# Working through nanobody swaps around S33 of a carrier domain

S33 is the residue to find first on this target. It sits in the G30-L31-D32-S33-L34 stretch, the conserved motif where carrier domains take up their phosphopantetheine arm. The target is a carrier domain-containing protein from Actinokineospora, and the sequence shown may be only one domain of it. Around S33 lie greasy L34 and M37, acidic E19, E27, D32, D53 and E54, and the residues R26 and H57.

Target: MSFDEWKPVLVSIGLSEDEVTPEATREEAGLDSLALMELSLVLRQRFGVVVTDEEMHEATTVAEVVELVDARRAG

The binder is a nanobody, numbered straight along its chain rather than by an antibody scheme.

Starting nanobody: QVKLEESGGGLVQAGGSLRLSCAASERISSRYGMAWFRQAPGAEREFVAVISLSRGRTYYADSVKGRFTISRDNAKVTVYLQMNNLKREDTAVYFCAVMNLFKGPLTVENVDYWGQGTQVTVSS

The two are predicted to dock like this:
């Protein structure tokens, strides 16, 4: 899935649509520990994707989070 | 540099309620959350609850879900922990904490500032 296809998922957990860009840092987009915990749950329940919030903490940008998630979806 | 002042601890019977307060000495950046941890005698300090300062998102340890509620006062940099249906296992020193929510998991290693603690004792 592309970044644009993942973006609605990020918005669904409460991130602002205009702050969610590939170049944004997690801090700029509001992807903190709590958001990542909710994202981890949504990924598992809605998409069958297993990625922990701890794994996503290693990413610096939103693009890096999406890349990790999409790689796990493909596996 | 940031000072945290807890209040509201005390002795309460099982099934009872207490409300803890924590006031910060100064404004705290939105990248942080304000949290409660607790330490029972002979145990390690453990996470209880957190509220983000940016969006007010909350998270609770499984042992307190449905019984404890964390909240904040937007006019004052003050965080509350409403503790209902208290059990003997909730007996502990409760610590207010400020933690950087972008560093990692909700553990003691990621806390930047601690309060002095307030004792909560739950009796039969």
């Amino acid at each position: 899935m592309s970044f644009d296809e993942w973006k609605p998922v990020l918005v669904s957990i409460g991130l602002s649509e205009d702050e969610v860009t590939p170049e944004a840092t997690r801090e700029e987009a509001g992807l903190d520990s709590l958001a990542l915990m909710e994202l981890s749950l949504v990924l598992r329940q809605r998409f069958g994707v297993v990625v922990t919030d701890e794994e996503m903490h290693e990413a610096t940008t939103v693009a890096e989070v999406v890349e990790l998630v999409d790689a796990r979806r493909a596996g | 540099q940031v000072k945290l002042e807890e209040s509201g601890g005390g002795l309460v019977q099982a099934g009872g309620s207490l409300r803890l307060s924590c006031a910060a000495s100064e404004r705290i950046s939105s990248r942080y959350g304000m949290a409660w941890f607790r330490q029972a005698p002979g145990a390690e300090r453990e996470f209880v609850a957190v509220i983000s300062l940016s969006r007010g998102r909350t998270y609770y340890a499984d042992s307190v879900k449905g019984r404890f509620t964390i909240s904040r006062d937007n006019a004052k940099v003050t965080v509350y922990l409403q503790m209902n249906n208290l059990k003997r296992e909730d007996t502990a020193v409760y610590f207010c904490a400020v933690m950087n929510l972008f560093k990692g998991p909700l553990t003691v290693e990621n806390v930047d500032y601690w309060g002095q603690g307030t004792q909560v004792t739950v009796s039969s």

In the starting model, CDR3 covered the motif: L101 and G104 made backbone H-bonds to S33, F102 lay over R26, E27, L31 and D32, and L106 sat on L34 and M37. CDR2 added V50, R55, R57 and Y59, and CDR1 added R31, which paired with E27. Structures and outcomes alike are computer predictions judged at the binding interface; nothing here was measured. Each step below was compared with the reference, meaning the best design up to that point.

## 1. L106F

This swap put a larger, aromatic side chain near the end of CDR3. It came out behind in the prediction, so the starting design stayed the reference. L106 had rested on the target's L34 and M37; F106 kept both and added S33. Meanwhile the binder's R55 lost its salt bridge with E19. The extra bulk may have cost more nearby than its added contact returned.

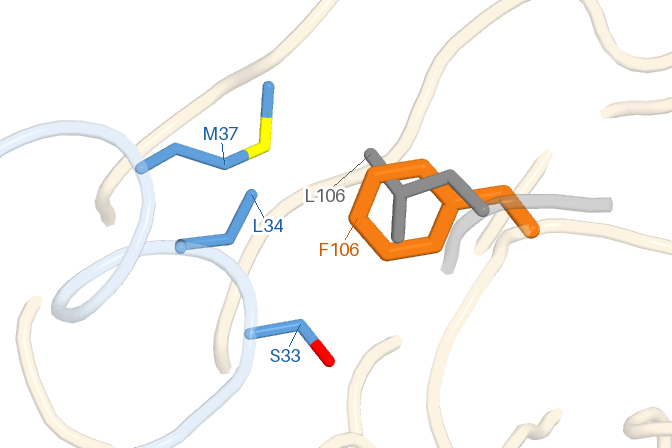
L106F in close-up, with the old side chain in gray, the new one in orange and the target's S33, L34 and M37 in blue. Each close-up shows one of several predicted models, with close polar atoms joined by dashes; the text follows the consensus of the predictions, so the two can differ.

## 2. L101H

Here a greasy CDR3 leucine became a polar, ring-bearing histidine. The swap was predicted to weaken binding by a wide margin, and the reference did not change. L101 had touched D32 and L34 while its backbone bonded to S33. H101 could not be placed with any confidence. A likely reason is that histidine is a poorer match for greasy L34.

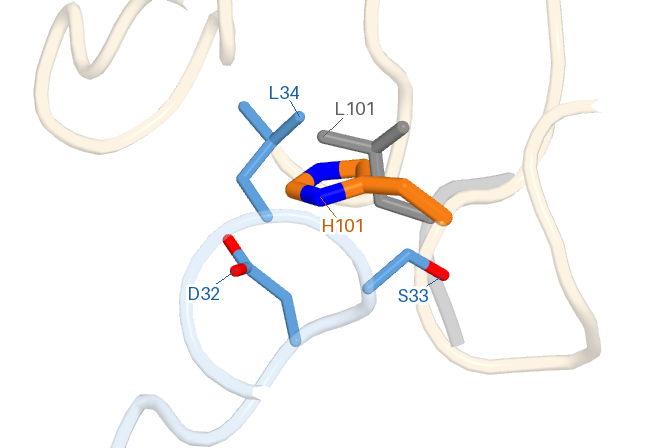
L101H beside the target's D32, S33 and L34.

## 3. F102N

Next to L101, the aromatic F102 was exchanged for a small, polar asparagine. The design ranked much lower and was dropped. F102 had spread across R26, E27, L31 and D32, with a backbone H-bond to R26. The model gave N102 no dependable position, perhaps because it lacks the broad ring that covered those residues.

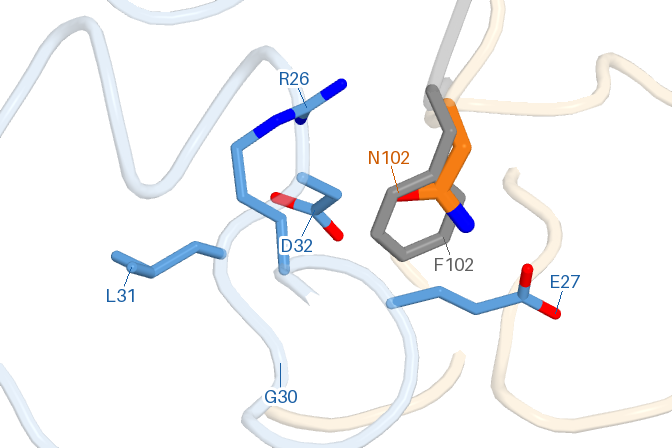
F102N beside the target's R26, E27, G30, L31 and D32.

## 4. V50E and Y59S

Both swaps fell in CDR2, one adding a negative charge and the other trimming an aromatic ring to a small hydroxyl. Together they were expected to hurt, and the reference held. V50 had sat against L34 and Y59 against M37; neither replacement settled into a trustworthy pose. Both changes put polar groups opposite greasy residues, which probably suited them badly, but the pair cannot be split.

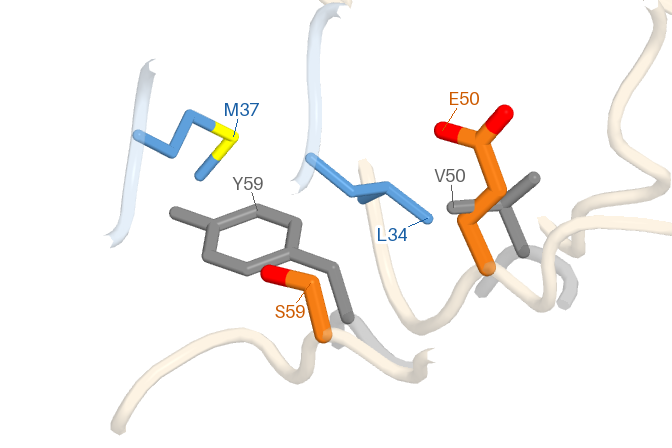
V50E and Y59S beside the target's L34 and M37.

## 5. R31L and R57G

This step removed a positive charge from CDR1 and another from CDR2. The pair ranked lower than the reference, which stayed in place. R31 had paired with E27, while L31 made only slight contact there. R57 had bridged to E38, bonded to the backbone of I13 and covered L34 and A35; G57 kept just a faint touch on L34. New CDR3 contacts to G30, H57 and S33 did not make up for this. Losing charge opposite acids is the plausible cause, though neither swap can be blamed alone.

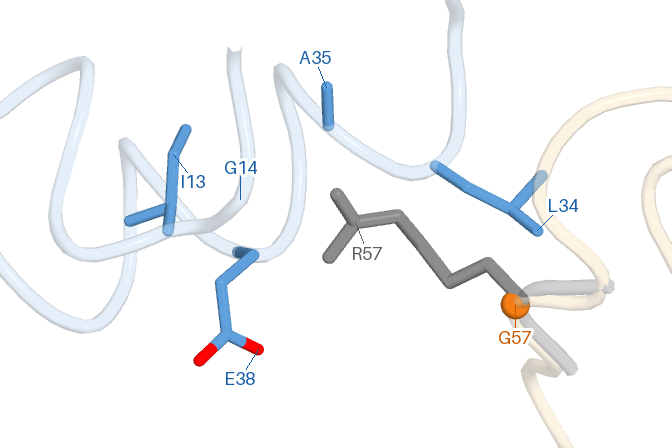
R57G beside the target's I13, G14, L34, A35 and E38.

## 6. T107R

At the end of CDR3, T107 had no steady partner on the target, and this swap gave it a long, positive side chain. It came out ahead in the prediction and became the new reference. R107 formed a salt bridge with E54. Nearby, the backbone of G104 bonded to H57, P105 met H57, and Y59 reached L34. Opposite charges meeting at a formerly idle position would fit the gain.

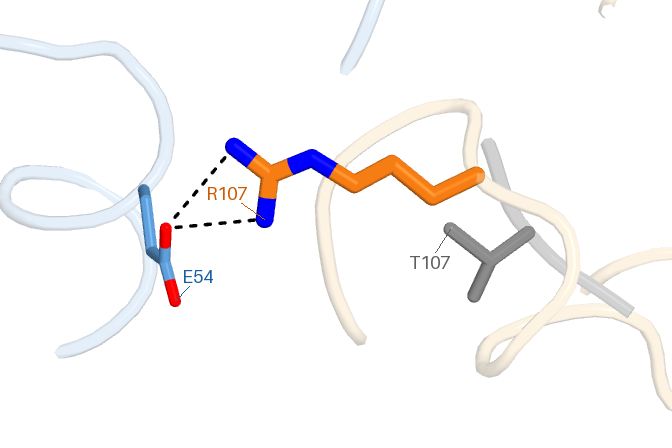
T107R beside the target's E54.

## 7. K103L

In the middle of CDR3, a charged lysine became a greasy leucine. This was predicted to weaken binding, so the T107R design remained the reference. Both K103 and L103 only grazed H57, so the swapped residue itself explains little. The losses were at its neighbors: P105 came away from H57, and L106 from S33. Why they shifted is not clear from the contacts.

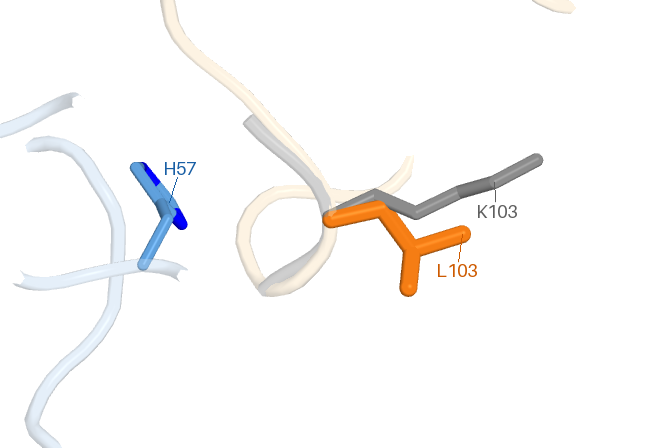
K103L beside the target's H57.

## 8. L101Y and F102L

These neighboring CDR3 swaps moved the aromatic ring from position 102 to 101. The prediction put the result far behind, and it was not kept. L101 had held S33 through its backbone and touched D32 and L34, while F102 had covered R26, E27, L31 and D32. Neither new side chain found a reliable place. The pattern suggests that the ring's position matters, but the two effects are mixed.

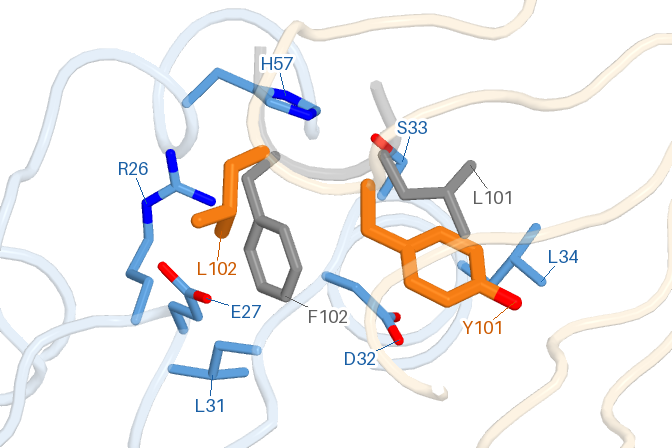
L101Y and F102L beside the target's R26, E27, L31, D32, S33, L34 and H57.

## 9. P105K

A compact, uncharged proline in CDR3 was replaced by a long, positive lysine. The design ranked lower, leaving the reference as it was. K105 gained a salt bridge with E54 but gave up P105's contact with H57. Y59 also left L34, G104 lost its H-bond to H57, and L106 lost S33. Since R107 already paired with E54, a second positive charge there may have added little.

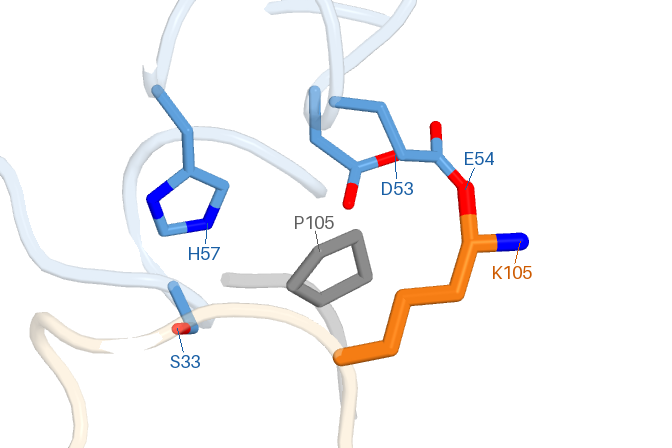
P105K beside the target's S33, D53, E54 and H57.

## 10. F102Y

This swap kept the aromatic ring at 102 and added a hydroxyl. It was predicted to strengthen binding and became the new reference. Y102 still covered R26, E27, L31 and D32, and it now touched G30 as well. The backbone H-bond to H57 disappeared, though, and L101 no longer touched L34. A ring with some polarity may suit this mixed patch, but the contacts alone do not settle the matter.

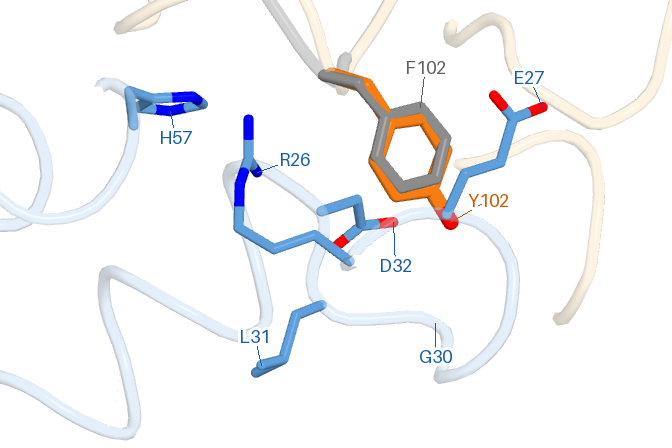
F102Y beside the target's R26, E27, G30, L31, D32 and H57.

## 11. Y102Q and R107K

Both residues changed here had been introduced by earlier swaps: the ring gave way to a polar chain, and arginine to lysine. The pair was expected to hurt badly, and the reference stood. Y102's broad contacts and R107's salt bridge with E54 were both replaced by side chains the model could not place with confidence. Lysine keeps the charge and glutamine loses the ring, so the ring is the likelier culprit, but this step cannot prove it.

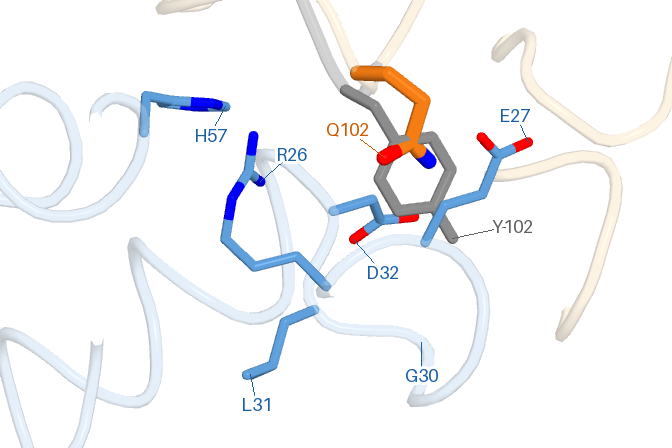
Y102Q beside the target's R26, E27, G30, L31, D32 and H57.

## 12. Y102L

This time position 102 changed alone, from tyrosine to a greasy side chain without a ring. It fell far behind in the prediction and was discarded. Y102's cover over R26, E27, G30, L31 and D32 was gone, with no dependable pose for L102. Greasiness alone apparently cannot stand in for an aromatic ring here.

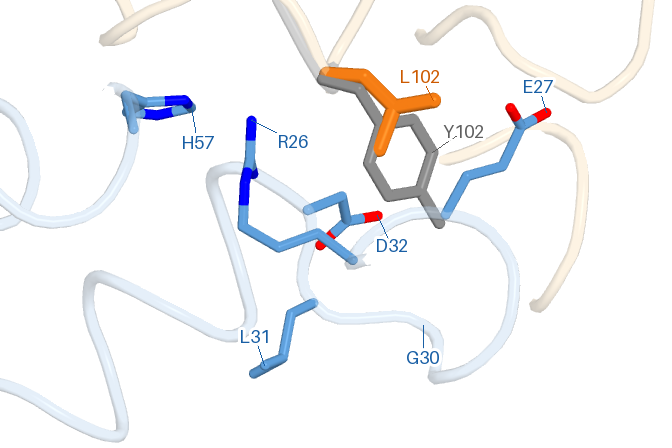
Y102L beside the target's R26, E27, G30, L31, D32 and H57.

## 13. R57Q and L106Y

One swap neutralized an arginine in CDR2, and the other put a ring at 106 in CDR3. Together they ranked far lower, so the reference did not move. Q57 kept its H-bond to the backbone of I13 and its contact with L34, but met E38 through an H-bond instead of a salt bridge. Y106 gained S33 and L34 and bonded to L34's backbone. Yet P105 lost H57 and R107 lost E54. Those losses may outweigh the gains, and which swap caused them is unknown.

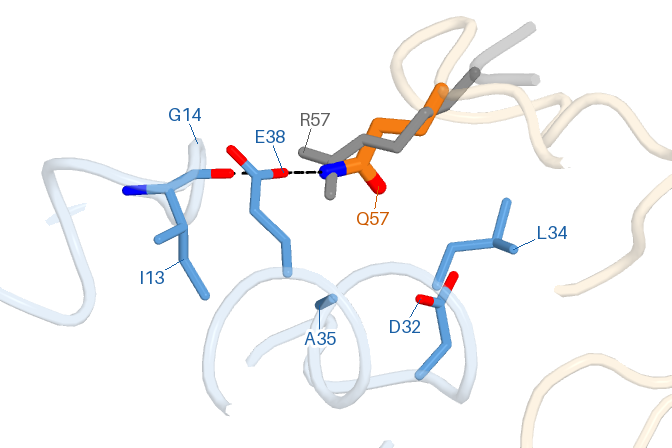
R57Q beside the target's I13, G14, D32, L34, A35 and E38.

## 14. R31K and L101I

These were two conservative swaps, one in CDR1 and one in CDR3. The design still came out behind, and the reference was retained. K31 kept its charge but only brushed E27, losing R31's salt bridge. I101 preserved the backbone bonds to S33 and the contact with D32, and it regained L34. R55 exchanged an H-bond to G14's backbone for a salt bridge with E19. The weakened E27 pairing is the likeliest reason, though the swaps were not separated.

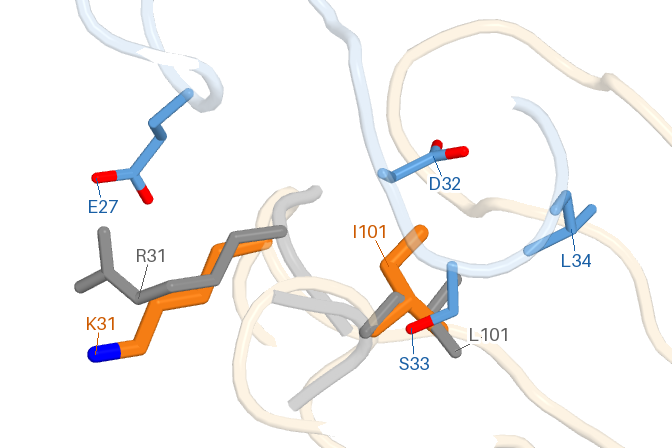
R31K and L101I beside the target's E27, D32, S33 and L34.

## 15. S52T and Y59L

Both changes were in CDR2: a serine gained a methyl group, and a tyrosine became a leucine. The pair ranked higher and became the new reference. T52 settled against L34, which S52 had barely met, while L59 kept Y59's contacts with L34 and M37. R57 now paired with D32, and L101 moved from D32 to L34. H-bonds from R55 to G14's backbone and from R57 to I13's were lost. A greasier fit around L34 could explain the gain, with credit shared between the swaps.

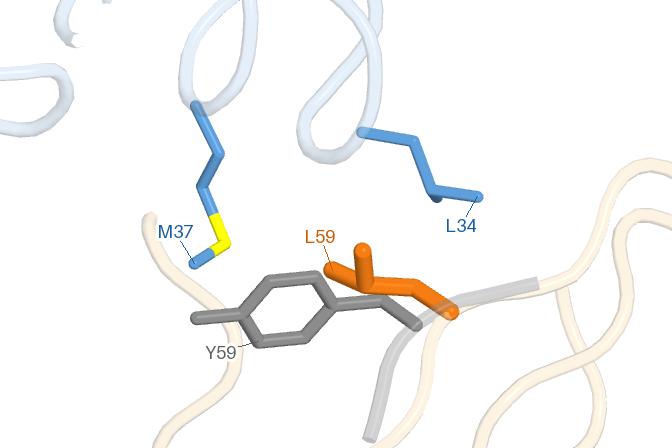
Y59L beside the target's L34 and M37.

## 16. L101G

The last swap stripped position 101 of its side chain. It was predicted to weaken binding severely, and the reference stayed put. L101 had touched L34 and held S33 through its backbone; G101 had no dependable pose. Glycine has nothing to offer L34 and is more flexible, which may have unsettled the loop.

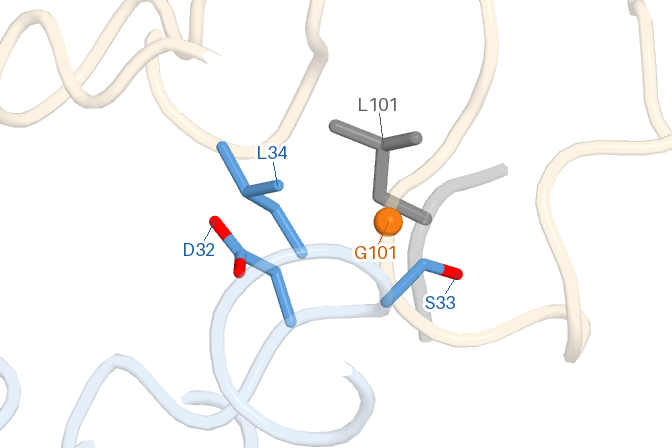
L101G beside the target's D32, S33 and L34.

## The best design

The best design was therefore the one from step 15, carrying S52T, Y59L, F102Y and T107R. It ranked far ahead of the start, and its interface was modelled with confidence.

Final nanobody: QVKLEESGGGLVQAGGSLRLSCAASERISSRYGMAWFRQAPGAEREFVAVITLSRGRTLYADSVKGRFTISRDNAKVTVYLQMNNLKREDTAVYFCAVMNLYKGPLRVENVDYWGQGTQVTVSS

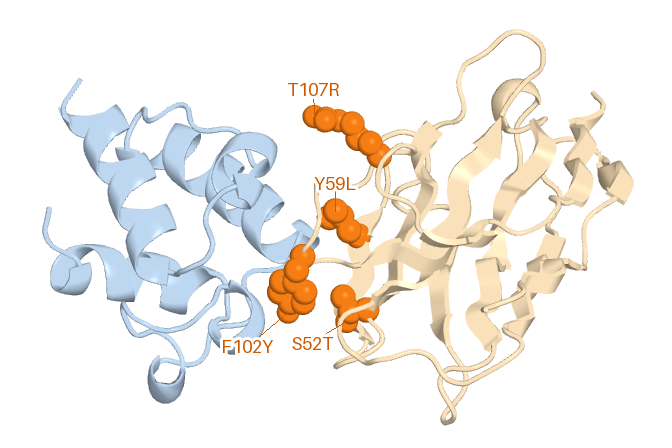
The whole final complex, with the target in pale blue, the binder in pale orange and the side chains that differ from the start as orange spheres.

## What this target wants from a binder

The predictions favor a CDR3 that lies over the S33 motif. Position 102 carries the clearest lesson: it wants an aromatic ring, with tyrosine ahead of phenylalanine, and both asparagine and leucine failed there alone. Position 101 wants a greasy, medium-sized side chain facing L34 while its backbone holds S33; histidine and glycine were poor, and isoleucine remains unresolved. At 106, leucine beat phenylalanine, so added bulk looks unwise.

Positive charge pays where it meets an acid. Arginine at 107 facing E54 helped by itself, and arginine at 31 facing E27 looks worth keeping, though its replacements were only tried alongside other swaps. The same caution covers R57. More charge is not always better, since lysine at 105 hurt; proline is favored there, and lysine is favored over leucine at 103.

Around L34 and M37, CDR2 seems to want small to medium greasy contacts: V50, T52 and L59. Those swaps came in pairs, so their separate worth is uncertain. The things to avoid are polar replacements facing L34, loss of the ring at 102, and loss of the side chain at 101.